# Editing a minibinder against a Leuconostoc LytTR regulator

The starting design is a 68-residue minibinder that lays its third strand along a strand of its target, a LytTR family transcriptional regulator from Leuconostoc (possibly one domain of it). Every structure and outcome here is a model's prediction, and none comes from an experiment.

Target: MDIQIKIDKSIDEDNIMLTVKKMTPEYSKIIDQIQNISFKLIGLKDNQKYQLMNTQILKIFSVDKKVCAIREDKQAFWLSETLKELTVKLPNNFLRISHSEIVNADKIVSFELTFGGKLKIYLRSGEVTYSSRGYLQNIKEYFGI

Starting design: MRRFRLTGEIVDEETGRVYDRFSVEGPASEIERRADREREERLAELPDAPDYLRDPKARYHIIYTPLN

Computed backbone of the complex, before any changes:
Amino acid sequence: MDIQIKIDKSIDEDNIMLTVKKMTPEYSKIIDQIQNISFKLIGLKDNQKYQLMNTQILKIFSVDKKVCAIREDKQAFWLSETLKELTVKLPNNFLRISHSEIVNADKIVSFELTFGGKLKIYLRSGEVTYSSRGYLQNIKEYFGI
Amino acid sequence: MRRFRLTGEIVDEETGRVYDRFSVEGPASEIERRADREREERLAELPDAPDYLRDPKARYHIIYTPLN
């Protein structure tokens, strides 16, 4: 199956076109899932737009007022939203851990309270990132601690 | 229910001396209580540890590891 995404800011409404030889119960379920998906994040890479899936995203961060999502395969995508907008828009597994960074908590391997009051976060990619102590409660709440 | 392993250290922050290390496992809702209890039990066996470490509200170095 070949999937193409065309992004055109001039259109009035988003649309999805499914072209099949025959409608099947399996395709009907896919349409229902698409209509019920709350996760709608589009990232830009090499002048092409990609739909980013919840389970693919490792983290989202801001540098020089630009916002970037990193996928688990380490590819980077530019986002049009601010971190503030994303904090409101994204599902609760996306945790704000600093002024400039959101992590996918489903990708956390472990986290550590250090003597300096920093929270050290180990991600599934092998990457390590740091959070201020003020964000510790958000992480604990997500995990039910 | 999400389960965790907590790994803690009993450490003199000024000298860096490590008196003991411990690990507990259990459900997320109980895991901090289990870690606190284990730490208290180990401190009771360490008469030479500085008194400030015996404060129930004292912070200690700890690693949280979710168990999938």

Residues numbered above 100 are the target's, and the others are the binder's. The backbones of I62 and Y64 hydrogen-bond to L113 and F111, pairing the strands. To one side, R2, F4, A28 and P66 gather around F143 and I145 near the target's C-terminus, and E32 forms a salt bridge with K140. To the other, V11, E13 and H61 meet F115.

## 1. E13K and Y64S

With E13K in a loop and Y64S in the third strand, the design is far less likely to bind, by the model. E13 lay against F115, and Y64 against F111, K140 and I145, but now the binder cannot be placed reliably. Serine probably leaves that largely nonpolar patch uncovered, though the charge reversal may also contribute.

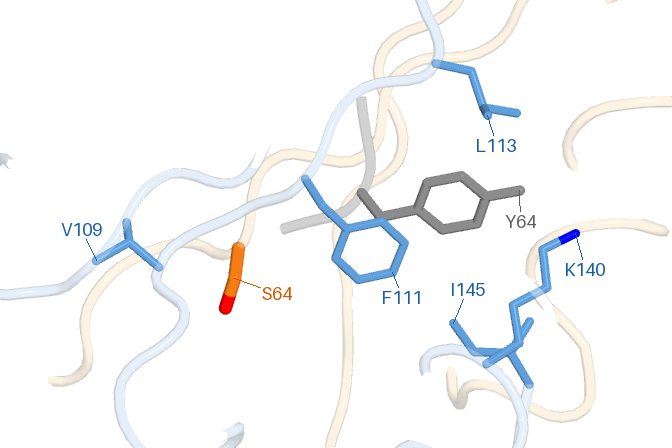
Y64S laid onto the earlier pose near V109, F111, L113, K140 and I145, with the old side chain gray, the new one orange and target residues blue. These views use one predicted model apiece and draw its polar contacts as dashes; the text goes by what most predictions agree on, which may be fewer bonds.

## 2. R2K

The loop edit R2K leaves the predicted chance of binding about the same. Lysine rests on F143 as arginine did, offering a similar aliphatic stem and the same charge. The starting design stays.

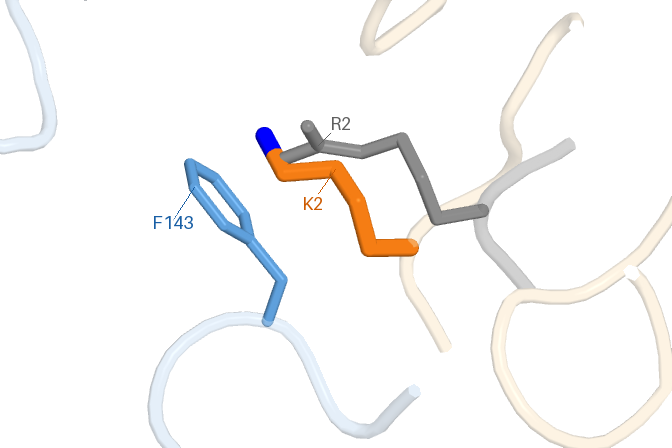
R2K beside the target's F143.

## 3. R2F and E32Y

Together, R2F and E32Y make predicted binding far less likely. No dependable pose emerges. Tyrosine cannot reproduce the salt bridge from the binder's helix to K140, a plausible cost, but the new ring near F143 could matter too.

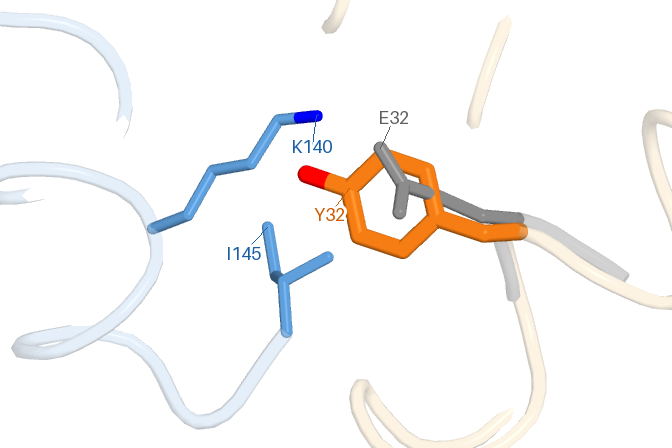
E32Y superposed on the earlier pose, with K140 and I145.

## 4. A28F and S29M

The neighbouring loop edits A28F and S29M give a design the model finds much less likely to bind. A28 sat against I145 while S29 only grazed G144. The new placement is uncertain, perhaps because there is little room for larger side chains beside the target's tail.

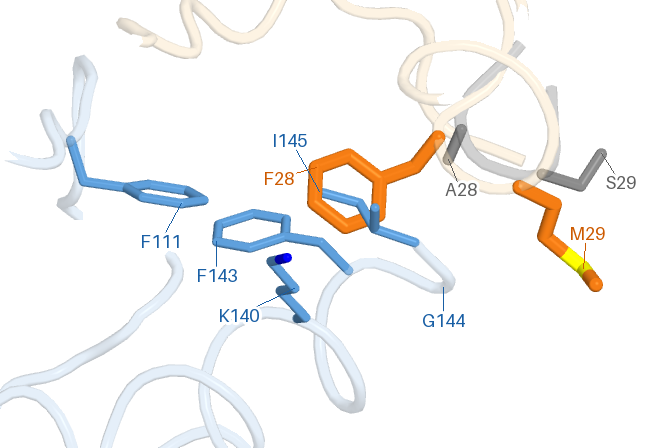
A28F and S29M on the earlier pose, with F111, K140, F143, G144 and I145.

## 5. Y64K

Y64K alone makes binding far less likely, by the model. The binder has no settled position. A flexible, charged lysine is presumably a poor substitute for a ring against F111 and I145, and it would bring a like charge close to K140.

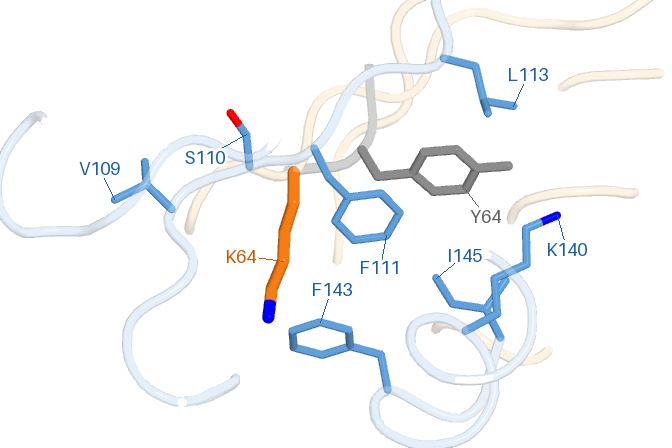
Y64K on the earlier pose, among residues including F111, K140 and I145.

## 6. Y64F and N68R

Pairing Y64F with N68R, at the binder's C-terminus, sharply lowers the predicted likelihood of binding. Phenylalanine retains the ring that met F111 but drops the hydroxyl, while N68 had no consistent target contact. Without a trustworthy pose, the contacts cannot say which edit is responsible.

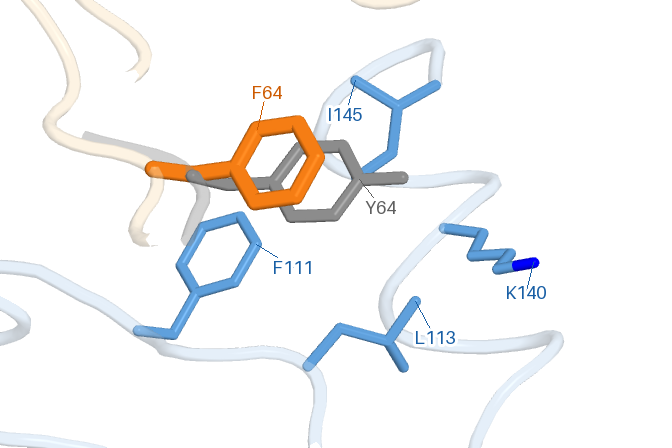
Y64F with F111, L113, K140 and I145.

## 7. R2V and R59K

With the loop edits R2V and R59K, the model considers binding far less likely. It cannot position this binder with confidence. Valine may be too short to reach F143, and lysine keeps the positive charge that sat near R133, but their effects cannot be separated.

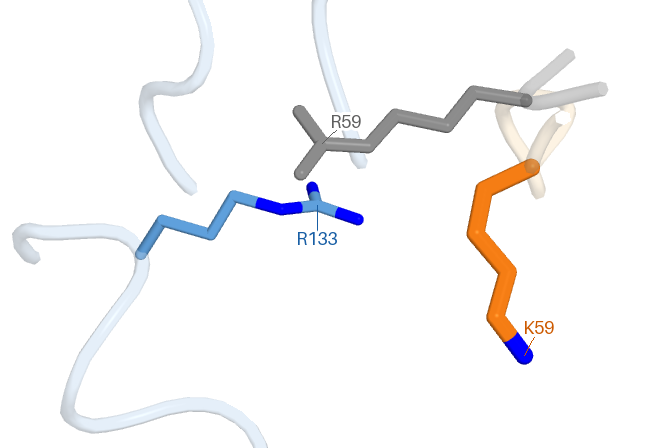
R59K laid onto the earlier pose beside R133.

## 8. E13F

E13F leaves the design much less likely to bind, according to the model. A ring might seem a natural partner for F115, where the glutamate rested, yet no reliable complex results. This loop may depend on the acidic side chain, though the contacts do not show why.

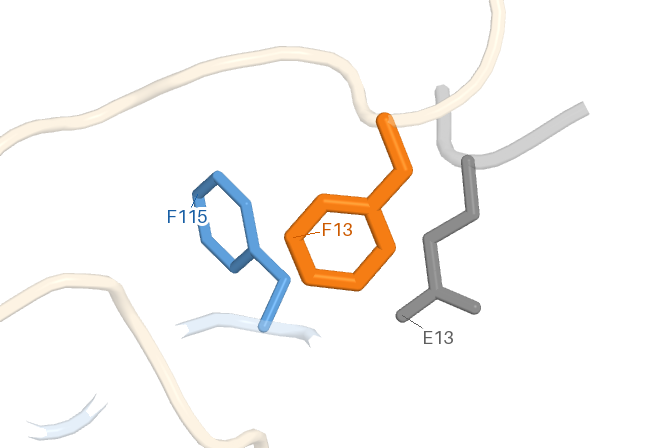
E13F next to the target's F115.

## 9. S29D and I63R

With S29D in a loop and I63R in the third strand, the design is more likely to bind, by the model. D29 only brushes G144, as serine did. Where isoleucine touched just E112, arginine also lies against Y122 and S110 and hydrogen-bonds to the latter. A long, positive side chain should suit this polar, acidic surface, although D29 may contribute. Both edits enter the best design so far.

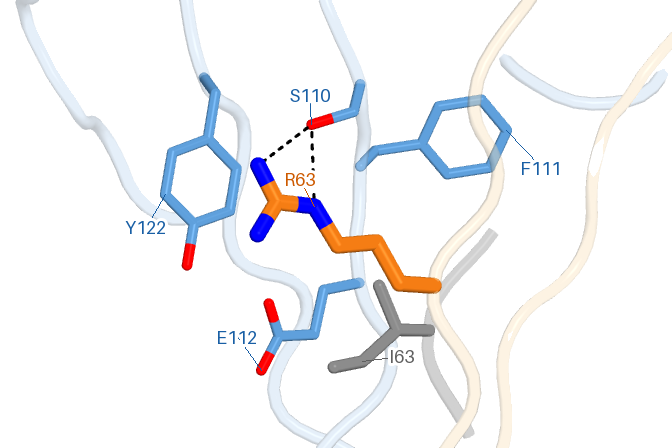
I63R with S110, F111, E112 and Y122.

## 10. A28R

Adding A28R makes predicted binding far less likely. Alanine was tucked against G144 and I145, and with arginine the pose becomes unreliable. This single edit strengthens the suspicion that the site has little space.

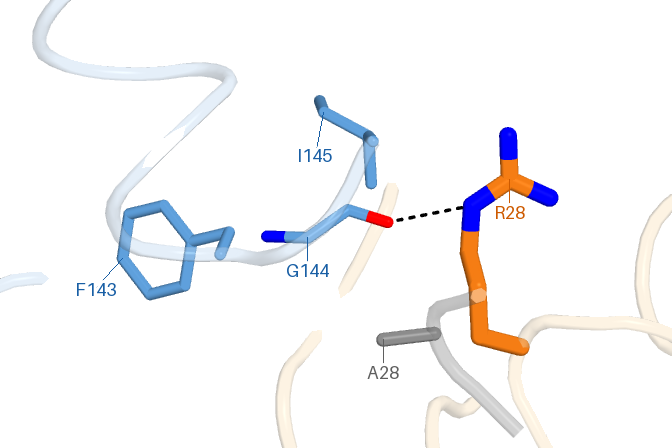
A28R beside F143, G144 and I145.

## 11. A35F

The helix edit A35F raises the predicted likelihood of binding. Neither side chain holds a steady contact with the target, but Y64 gains a hydrogen bond to K140. The effect is probably indirect, perhaps through packing within the binder that adjusts the third strand. A35F is carried forward.

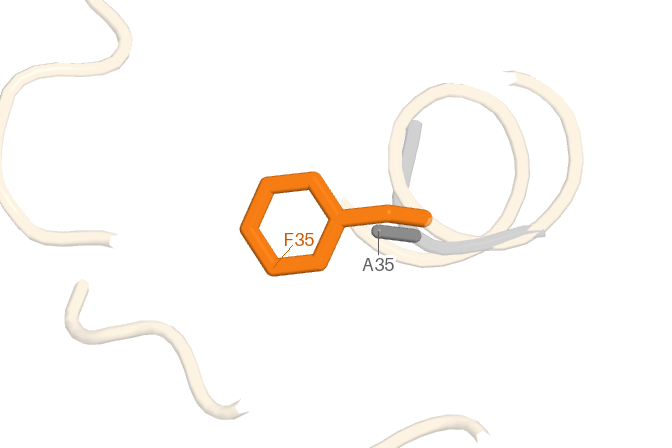
A35F, with no target residue near enough to draw.

## 12. Y64W and P66L

Y64W and P66L, both in the third strand, give a design the model judges more likely to bind. Tryptophan gives up tyrosine's contact with I145 and hydrogen bond to K140. It still lies against F111 and K140, however, and now reaches L113 and L136. Its main-chain pairing with F111 persists, joined by a backbone hydrogen bond to S110.

L66 trades proline's packing against V109 and F143 for a backbone hydrogen bond with V109, plausibly because leucine has the amide hydrogen that proline lacks. Nearby, R59 gains a backbone hydrogen bond to R133, and Y60 settles onto G116 and G117. Broader nonpolar contact and longer strand pairing could each help, and both edits join the best design so far.

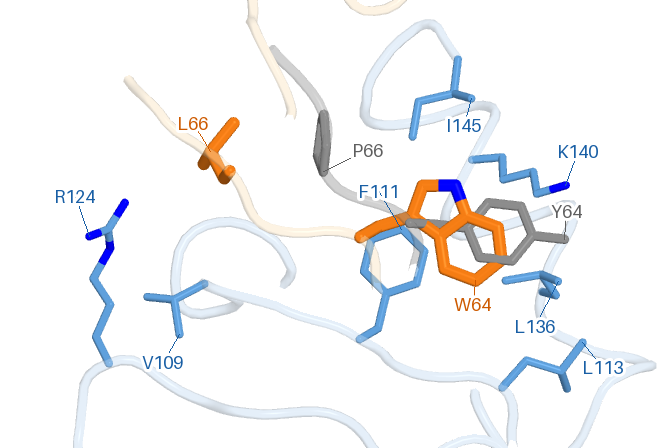
Y64W and P66L among residues including V109, F111, L113, L136 and K140.

## 13. F4S and D29N

After F4S and D29N, binding is far less likely in the model. F4, on the first strand, covered F143 and I145, whereas D29 hardly met G144. Losing that ring is the readier explanation for the now uncertain pose, but removing the charge cannot be ruled out.

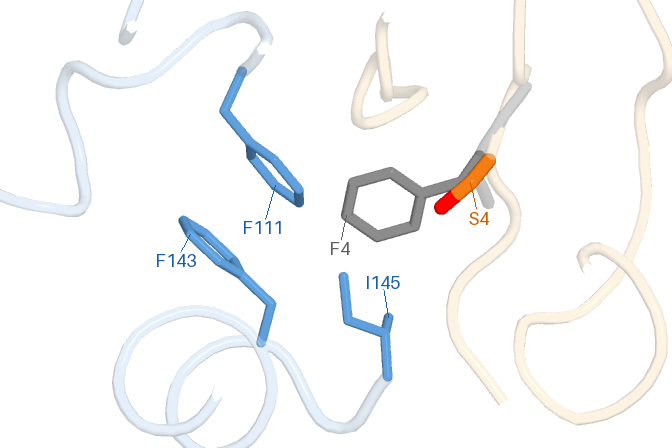
F4S with F111, F143 and I145.

## 14. A28P and R63I

Combining A28P with the reversion R63I makes the design much less likely to bind, by the model. Proline touches G144 as well as I145. Isoleucine keeps E112 but loses Y122 and the hydrogen bond to S110, and Y60 slips off G117. This fits a useful role for arginine, though proline may also strain its loop.

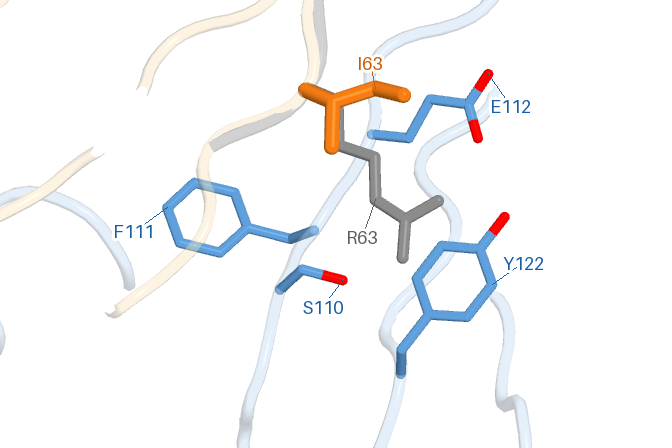
R63I with S110, F111, E112 and Y122.

## 15. M1W

M1W, at the binder's N-terminus, is predicted to be about as likely to bind as the best design so far. Neither residue engages the target consistently, and Y60 loses its contact with G117 at no evident cost. The edit is not kept.

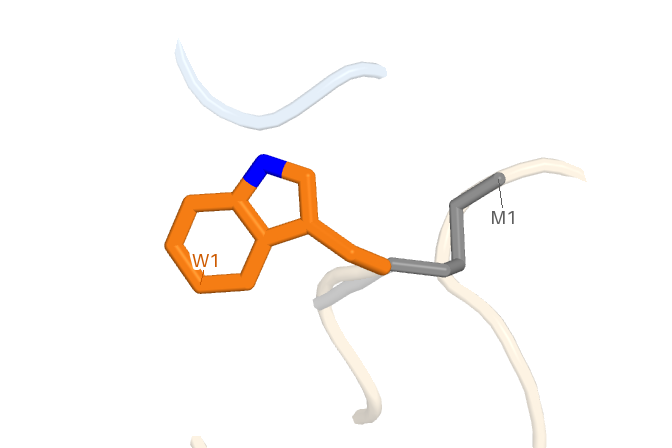
M1W, with the old binder laid onto the new pose and no target residue close enough to draw.

## 16. R63V and T65S

The strand edits R63V and T65S lower the modelled chance of binding. Valine touches E112 but misses Y122, and serine only skims V109 and S110. Both positions lose their hydrogen bonds to S110, so either could account for the decline, and neither edit is kept.

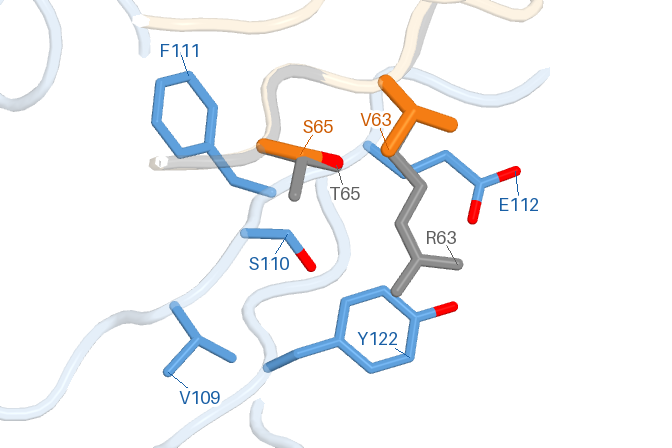
R63V and T65S with V109, S110, F111, E112 and Y122.

## The final design and what the target wants

The best design overall comes from design 12 and carries S29D, A35F, I63R, Y64W and P66L. The model is confident in its interface and finds it far more likely to bind than the start.

Final design: MRRFRLTGEIVDEETGRVYDRFSVEGPADEIERRFDREREERLAELPDAPDYLRDPKARYHIRWTLLN

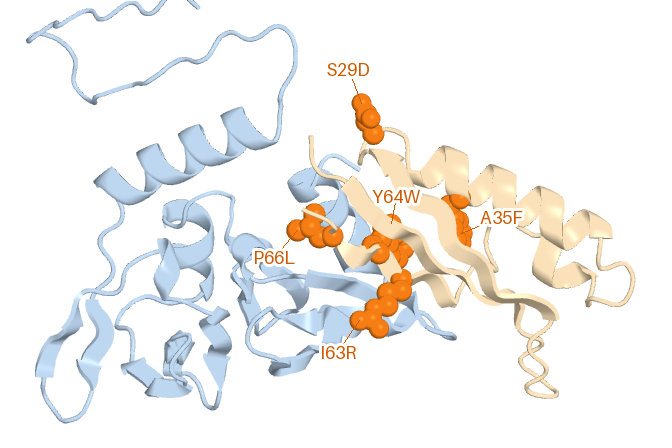
The final complex, with the target pale blue, the binder pale orange and the side chains that differ from the start as orange spheres.

The predictions favor a binder strand paired with the target's backbone from V109 to L113, with a residue at 66 that can join that pairing. On one face, they favor a large aromatic at 64, with tryptophan covering F111, L113, L136 and K140. On the other, they favor arginine at 63 across E112 and Y122, hydrogen-bonding to S110 alongside T65. Around the strand, the preferred design has F4 on F143 and I145, a small A28 against I145, an acidic E32 beside K140, Y60 along the F115 loop, and phenylalanine at 35 in the helix. Several of these preferences rest on paired edits and remain tentative.

The single edits argue most clearly against lysine at 64, arginine at 28 and phenylalanine in place of E13. The paired ones also caution against shrinking the side chains at 4, 63 and 64.